User: My target is primosomal protein I from Enterobacterales: MARIRTIKPEFWTDEDMAEVSEPACLLAIGLLNYADDEGYFNANPKLIKAAVFPIREPSVPIPVLIRELSNCGYLSMFSTPDGKHFGVITNFLKHQVVNKPKESKIKGLPIVPYEYGTDTVQVPLGMDQGSGK
My starting nanobody is: EVQLQASGGGFVQPGGSLRLSCAASGSTLSKNAVGWFRQAPGKEREFVSAIFFRGDVSSYYADSVKGRFTISRDNSKNTVYLQMNSLRAEDTATYYCAPLAAWGSANSPAYWGQGTQVTVSS

Co-folded model of the target and the binder:
Amino acid sequence: MARIRTIKPEFWTDEDMAEVSEPACLLAIGLLNYADDEGYFNANPKLIKAAVFPIREPSVPIPVLIRELSNCGYLSMFSTPDGKHFGVITNFLKHQVVNKPKESKIKGLPIVPYEYGTDTVQVPLGMDQGSGK
Amino acid sequence: EVQLQASGGGFVQPGGSLRLSCAASGSTLSKNAVGWFRQAPGKEREFVSAIFFRGDVSSYYADSVKGRFTISRDNSKNTVYLQMNSLRAEDTATYYCAPLAAWGSANSPAYWGQGTQVTVSS
């Protein structure tokens, strides 16, 4: 069940968050309601869609929005050996006051490398990423 | 406000290739991400691919184009490309590029620009 959460003023002044798209910013806020009392959540795109965007349709897929948020440090993402994907909102407990918090059922799961929403970038011969030698 | 211009469209036979370009006019691309979108007549605009610049460079593709299209960025970091291989008739559309980090309305004509036409027919 979704929980009432707070948005502290420093959310709006975070320079890393200023670089994400508008739908990604809205997702960041909605994940506060979706996450458990320790900030962990199931990162299945269908579940996130149902929780945060049940009516509206973002112009880009949920995995793209999640990647924006993980790249800026708002989320840390991980997988479990059974192929399920999860995330945690960075510093959730520093920014939320939770009365009688329930222990996360996700926190203690075994972890494997996460590759949610990413394809390999292939740079054709003769192009590079702009790194100077 | 950054203006992105898509170019490089044309006519091609099925199985052919095209490379589209997305260039920032007079400034650098966004620090975050650039996306490619397309719209066929009578259909809604759909996501094609995105490239992310924050942290390690990475990309994402819609299922309909995965394995056939490759998104990349040039050495100057001012241009994003979409290499389209193994083109099919259903890839026929107007292609648009736009920054994902723009704080603007996706319903604005200025946000999308004119796009570039890709026509795949025998």
């Amino acid at each position: 069940m979704a929980r009432i959460r707070t948005i502290k003023p420093e959310f709006w002044t975070d320079e890393d968050m200023a670089e994400v798209s508008e739908p990604a910013c809205l997702l960041a806020i909605g994940l506060l309601n979706y996450a458990d009392d320790e900030g962990y959540f199931n990162a299945n795109p269908k579940l996130i869609k149902a929780a945060v965007f049940p009516i509206r349709e973002p112009s880009v897929p949920i995995p793209v929005l999640i990647r924006e948020l993980s790249n800026c440090g708002y989320l840390s993402m991980f997988s479990t050996p059974d192929g399920k994907h999860f995330g945690v909102i960075t510093n959730f407990l520093k920014h939320q006051v939770v009365n009688k918090p329930k222990e996360s059922k996700i926190k203690g799961l075994p972890i494997v490398p996460y590759e949610y929403g990413t394809d390999t970038v292939q740079v054709p011969l003769g192009m590079d990423q702009g790194s100077g030698k | 406000e950054v203006q992105l211009q898509a170019s490089g469209g044309g006519f091609v036979q099925p199985g052919g290739s095209l490379r589209l370009s997305c260039a920032a006019s007079g400034s650098t691309l966004s620090k975050n991400a650039v996306g490619w979108f397309r719209q066929a007549p009578g259909k809604e605009r759909e996501f094609v691919s995105a490239i992310f610049f924050r942290g390690d460079v990475s990309s994402y593709y819609a299922d309909s184009v995965k394995g056939r299209f490759t998104i990349s960025r040039d050495n100057s970091k001012n241009t994003v490309y979409l290499q389209m291989n193994s083109l099919r008739a259903e890839d026929t559309a107007t292609y648009y590029c736009a920054p994902l980090a723009a704080w603007g309305s996706a319903n604005s004509p200025a946000y999308w620009g004119q796009g570039t036409q890709v026509t795949v027919s025998s």
How does it sit?

Expert: Structures and outcomes here all come from computation, with nothing measured in an assay. Numbering is sequential along each chain.

The binder's framework residues Phe37, Phe47 and Tyr60 cover a nonpolar target patch formed by Val60, Pro61, Pro63 and Val64. In CDR2, Phe52 rests on target Val64 and Arg67, Ser58 hydrogen-bonds to target Arg67, and Arg54 forms a salt bridge with target Asp16. CDR1 and CDR3 reach target Glu19 and Glu22, respectively.

User: Can I order Asn32Tyr with Arg54Asn without losing binding?

Expert: No, predicted binding drops, so the starting design remains the incumbent. Asn32 in CDR1 hydrogen-bonds to target Glu68 and the Glu19 backbone. Tyrosine may be too bulky there, and a neutral Asn54 cannot keep the Asp16 salt bridge. The candidate has no reliable pose, and either substitution could be responsible.

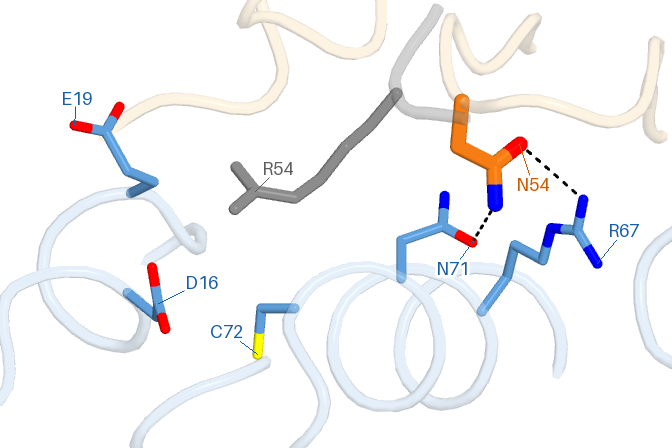
Arg54Asn near target Asp16, Asn71 and Cys72, with the old side chain gray, the new one orange and target residues blue. Each close-up shows one of several predicted models, with close polar atoms joined by dashes; some don't hold up in repeat predictions, and the text doesn't count them.

User: Do Phe52Asn and Leu100Phe make it a weaker binder?

Expert: Yes, far weaker in the prediction, with no dependable pose. Small, polar asparagine probably cannot replace the ring lying on target Val64 and Arg67. Leu100 in CDR3 only grazes target Ser21, Val60 and Val64, and phenylalanine might crowd them.

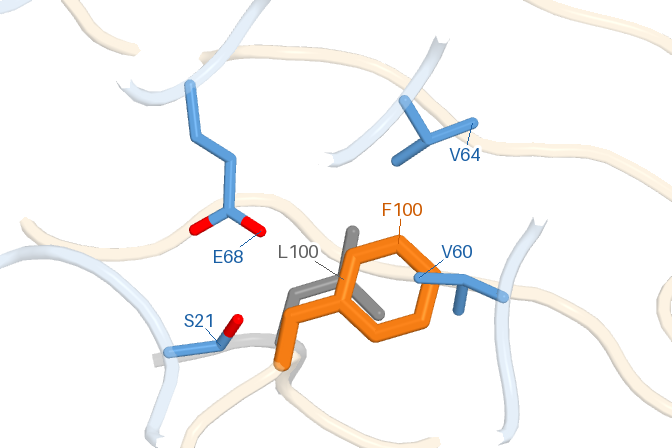
Leu100Phe overlaid on the earlier pose, near target Ser21, Val60, Val64 and Glu68.

User: Were the binder to carry Phe52Leu and Arg54Ile, how would it fare?

Expert: Likely far worse than the incumbent. Both new side chains are hydrophobic, but leucine lacks a flat face and isoleucine has no charge for target Asp16. No trustworthy pose emerges to separate their effects.

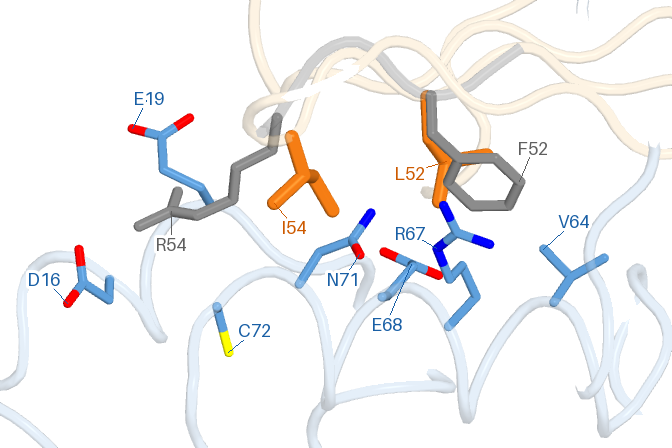
Phe52Leu and Arg54Ile overlaid on the earlier pose, near target Asp16, Val64, Arg67 and Asn71.

User: Is Phe52Met with Ser59Arg safe to order?

Expert: No, predicted binding falls sharply, and the placement is uncertain. Flexible methionine may be a poor stand-in for a rigid ring. Ser59 in CDR2 bonds to target Asp119 backbone to backbone, which arginine could in principle preserve, so that contact offers little explanation.

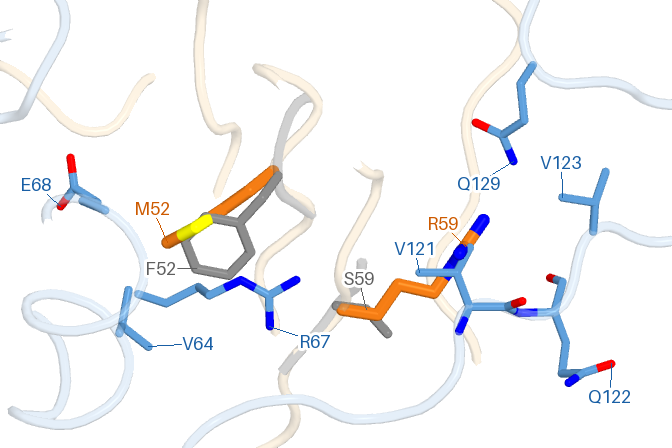
Phe52Met and Ser59Arg overlaid on the earlier pose, near target Val64, Arg67 and Gln122.

User: Does Ala102His weaken binding?

Expert: It is predicted to strengthen it, and this candidate becomes the incumbent. Ala102 in CDR3 only brushes target Glu22, and histidine finds no lasting partner. Elsewhere, binder Phe52 gains packing on target Glu68 and binder Trp103 on target Val60. Binder Asn32 loses its bond to target Glu19, and Arg54 its packing on target Asp16 and Cys72. The benefit seems indirect, perhaps through the loop's shape.

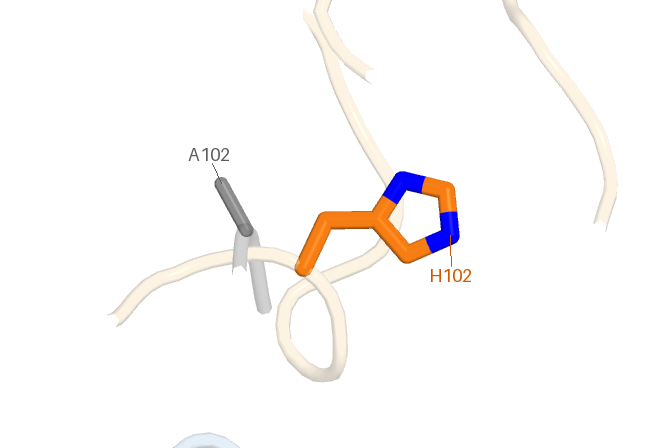
Ala102His, with no target residue close enough to be drawn.

User: How would Phe52Leu alone fare against this incumbent?

Expert: Likely far worse, with no credible pose. Phe52 now lies across Val64, Arg67 and Glu68 on a target helix. Since this substitution stands alone, it suggests that hydrophobicity is not enough: a broad ring can cover valine and the carbon stems of charged side chains in a way leucine cannot.

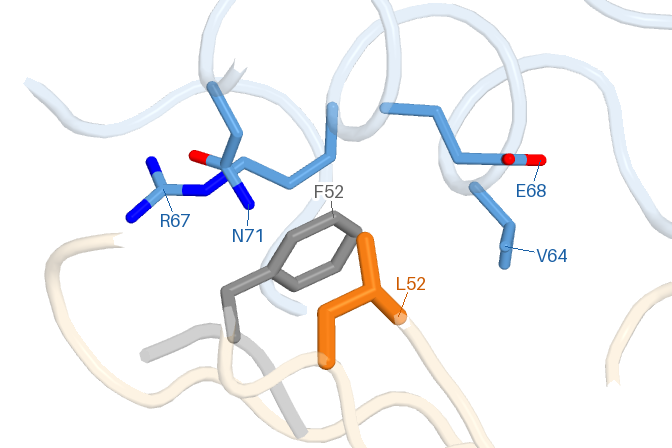
Phe52Leu near target Val64, Arg67, Glu68 and Asn71.

User: Can I order Phe52Arg with Ser58Val and keep binding?

Expert: No, expect a large loss. Arg52 could conceivably pair with target Glu68, but would also sit beside the like-charged Arg67. Valine lacks the hydroxyl that Ser58 offers that same arginine. With the pose unresolved, these remain inferences.

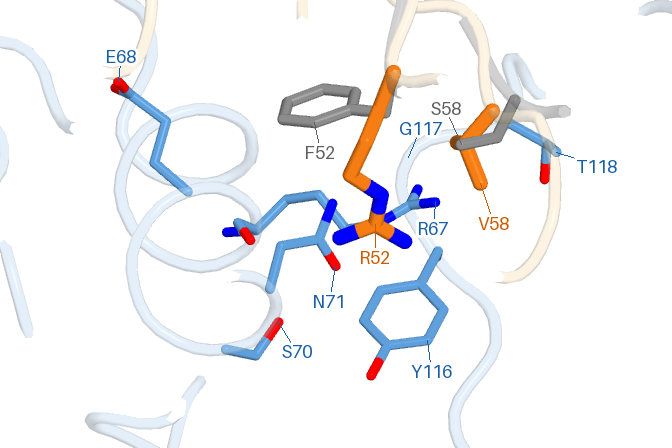
Phe52Arg and Ser58Val overlaid on the earlier pose, near target Arg67, Glu68 and Tyr116.

User: Would Phe52Gly with Ala101Leu give a weaker binder?

Expert: Yes, a much weaker one by prediction, with no settled pose. Glycine leaves nothing to cover the target helix. Ala101 in CDR3 already sits against target Glu19, so leucine may not fit.

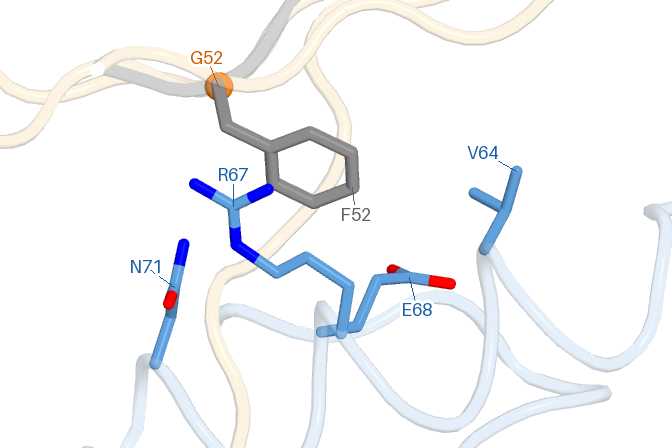
Phe52Gly overlaid on the earlier pose, near target Val64, Arg67 and Glu68.

User: How would Ala101Gly with Ala106Pro compare?

Expert: Likely worse than the incumbent. Gly101 only skims target Glu19 and its neighbors, and Pro106 loses alanine's faint touch on target Glu22. The binder shifts, and its Leu100 and Trp103 lose their packing on target Glu68 and Val60, respectively. Glycine loosens a backbone and proline constrains it, so either could reshape CDR3.

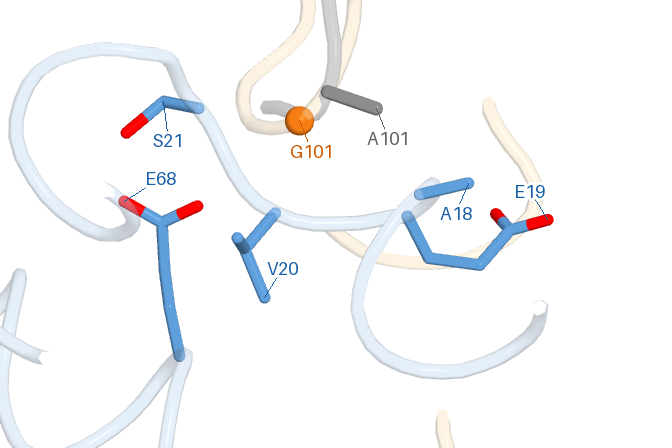
Ala101Gly near target Glu19, Val20, Ser21 and Glu68.

User: Is it safe to order Asn32Gly with Phe52Leu?

Expert: No, modelled binding drops steeply, and no convincing pose appears. Glycine removes the amide with which Asn32 now hydrogen-bonds to target Asn71. Phe52Leu does comparable damage alone, so this says little about position 32.

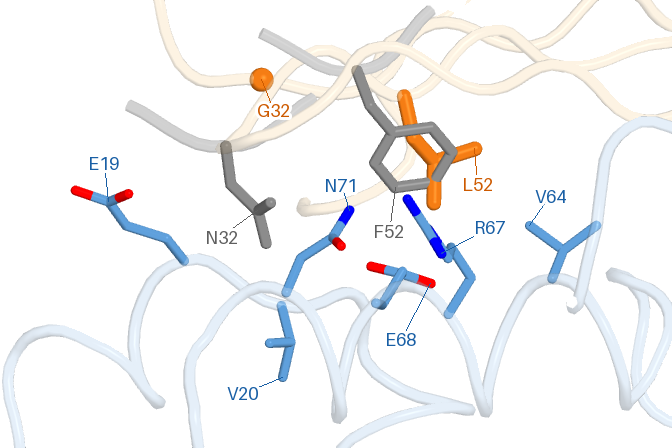
Asn32Gly and Phe52Leu near target Glu19, Val64, Arg67 and Asn71.

User: Do Lys31Arg and Leu100Ala weaken it?

Expert: No, predicted binding is stronger, and both join Ala102His in the incumbent. Lys31 in CDR1 merely rests against target Glu19, whereas arginine forms a salt bridge with it. Position 100 trades packing on target Glu68 for a backbone-to-backbone hydrogen bond with target Ser21, perhaps because a smaller side chain lets the loop approach. Either or both could supply the gain.

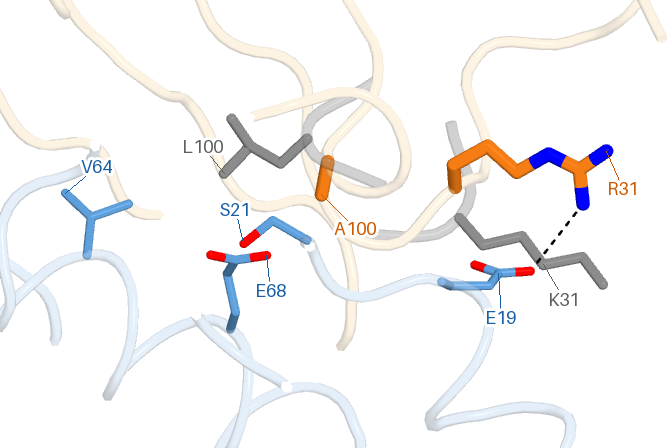
Lys31Arg and Leu100Ala near target Glu19, Ser21, Val64 and Glu68.

User: Were it to carry Arg54Leu and Val57Leu, how would it do?

Expert: Likely far worse, with no reliable placement. Arg54 lies against target Asn71 and hydrogen-bonds to its backbone, which leucine's side chain cannot do. Val57, also in CDR2, has no persistent contact, though added bulk might disturb the loop.

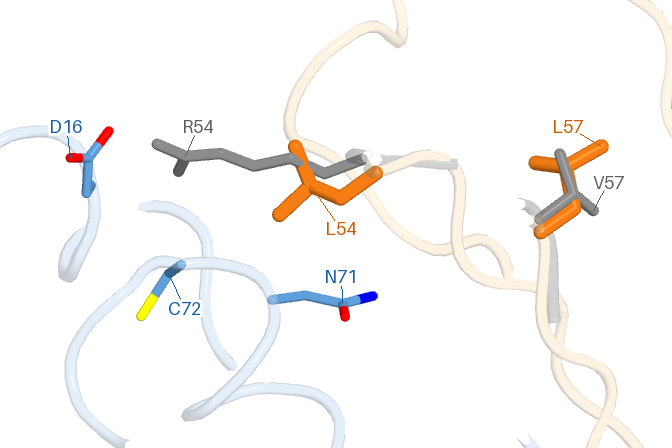
Arg54Leu and Val57Leu overlaid on the earlier pose, near target Asp16, Asn71 and Cys72.

User: Can I order Phe52Asn with Arg54Met without worry?

Expert: No, the predicted loss is large. Asn52 keeps target Arg67 but gives up Val64 and Glu68. Met54 packs on target Asn71 and Cys72 and bonds to Asn71 through its own backbone. The pose shifts: binder Arg31 gains a salt bridge to target Asp16, but the framework loses some packing on target Pro61 and Val64, and the Ser21 bond disappears. The new contacts apparently cannot compensate.

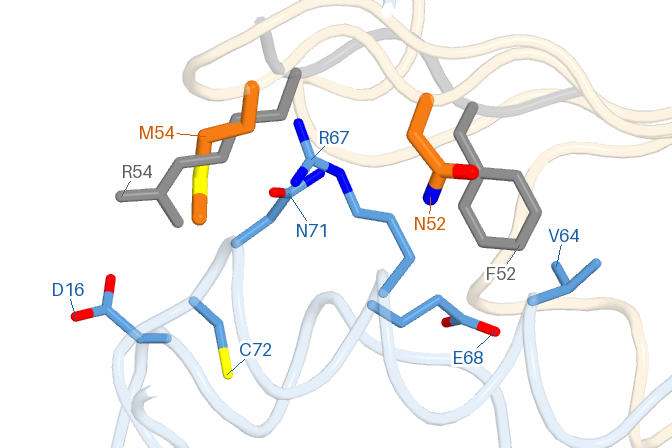
Phe52Asn and Arg54Met near target Val64, Arg67, Asn71 and Cys72.

User: Do Asp56Asn and Ser59Asp make it weaker?

Expert: The prediction says stronger, so both enter the incumbent. Asp56 in CDR2 has no stable partner, while Asn56 packs on target Glu115, plausibly because charge repulsion is gone. Position 59 moves from grazing target Gly117 and Asp119 to grazing Arg67, whose charge may suit aspartate. As the pose shifts, binder Asn32 and Arg54 gain backbone hydrogen bonds to target Asn71, although Phe52 leaves target Val64. Neither substitution can be credited alone.

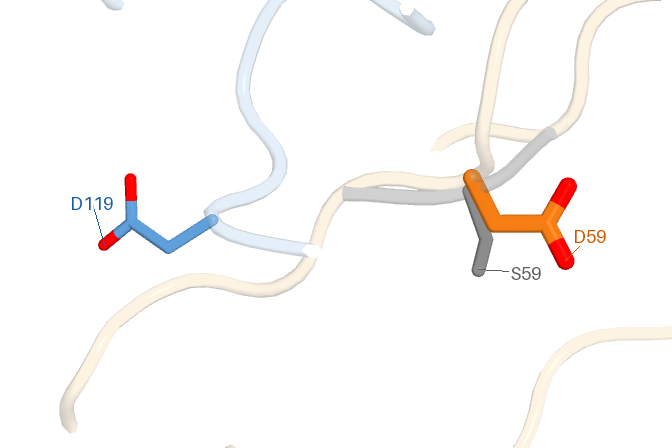
Ser59Asp with target Asp119.

User: How would Ser58Val alone fare against this incumbent?

Expert: Likely far worse. Ser58 now hydrogen-bonds through its hydroxyl to target Arg67 and the Tyr116 backbone, and through its own backbone to target Arg67 and Glu115. Valine only packs on Arg67. The binder shifts, and its Asn32 loses hold of target Glu19 and Asn71. This polar niche appears to need a small hydrogen-bonding side chain.

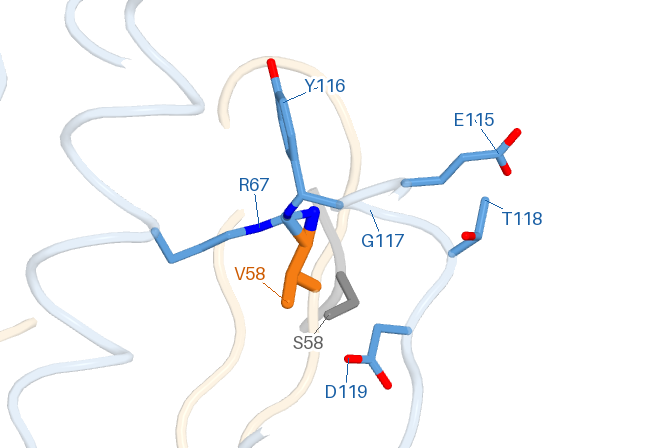
Ser58Val near target Arg67, Glu115 and Tyr116.

User: Which design comes out best?

Expert: The one carrying Lys31Arg, Asp56Asn, Ser59Asp, Leu100Ala and Ala102His. It is predicted to bind far better than the start, with a confidently modelled interface.

Its sequence is: EVQLQASGGGFVQPGGSLRLSCAASGSTLSRNAVGWFRQAPGKEREFVSAIFFRGNVSDYYADSVKGRFTISRDNSKNTVYLQMNSLRAEDTATYYCAPAAHWGSANSPAYWGQGTQVTVSS

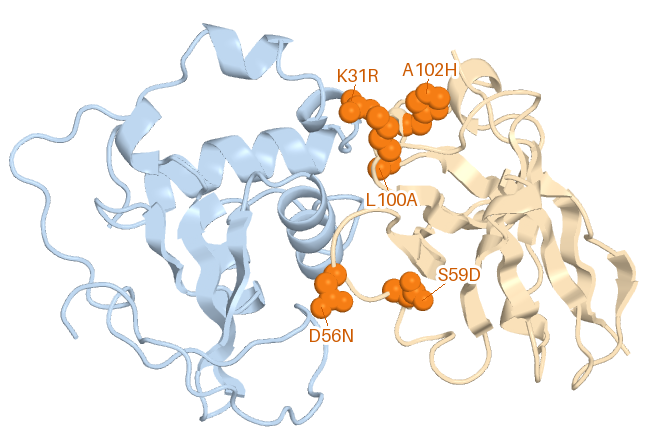
The whole final complex, with the target pale blue, the binder pale orange and side chains that differ from the start as orange spheres.

User: What does this target want from a binder?

Expert: The predictions favor a ring at binder position 52, lying across target Arg67, Glu68 and Asn71, and serine at 58, bonding to target Arg67 and the Glu115–Tyr116 loop. Single substitutions support both, although no other aromatic is tried at 52. Binder Phe37, Phe47, Tyr60 and Trp103 cover the nonpolar patch from target Val60 to Val64, though none is varied.

On less direct evidence, the predictions favor arginines at binder positions 31 and 54 facing target Asp16, asparagine at 32 for target Asn71, a neutral residue at 56 beside target Glu115, and a small one at 100 near target Ser21. Binder His102 helps without a steady contact, and Asp59 comes with a paired gain.

They disfavor nonaromatic residues at 52 and valine at 58. Replacing Arg54, Asn32 or Ala101 also looks risky, though each changes only alongside another substitution.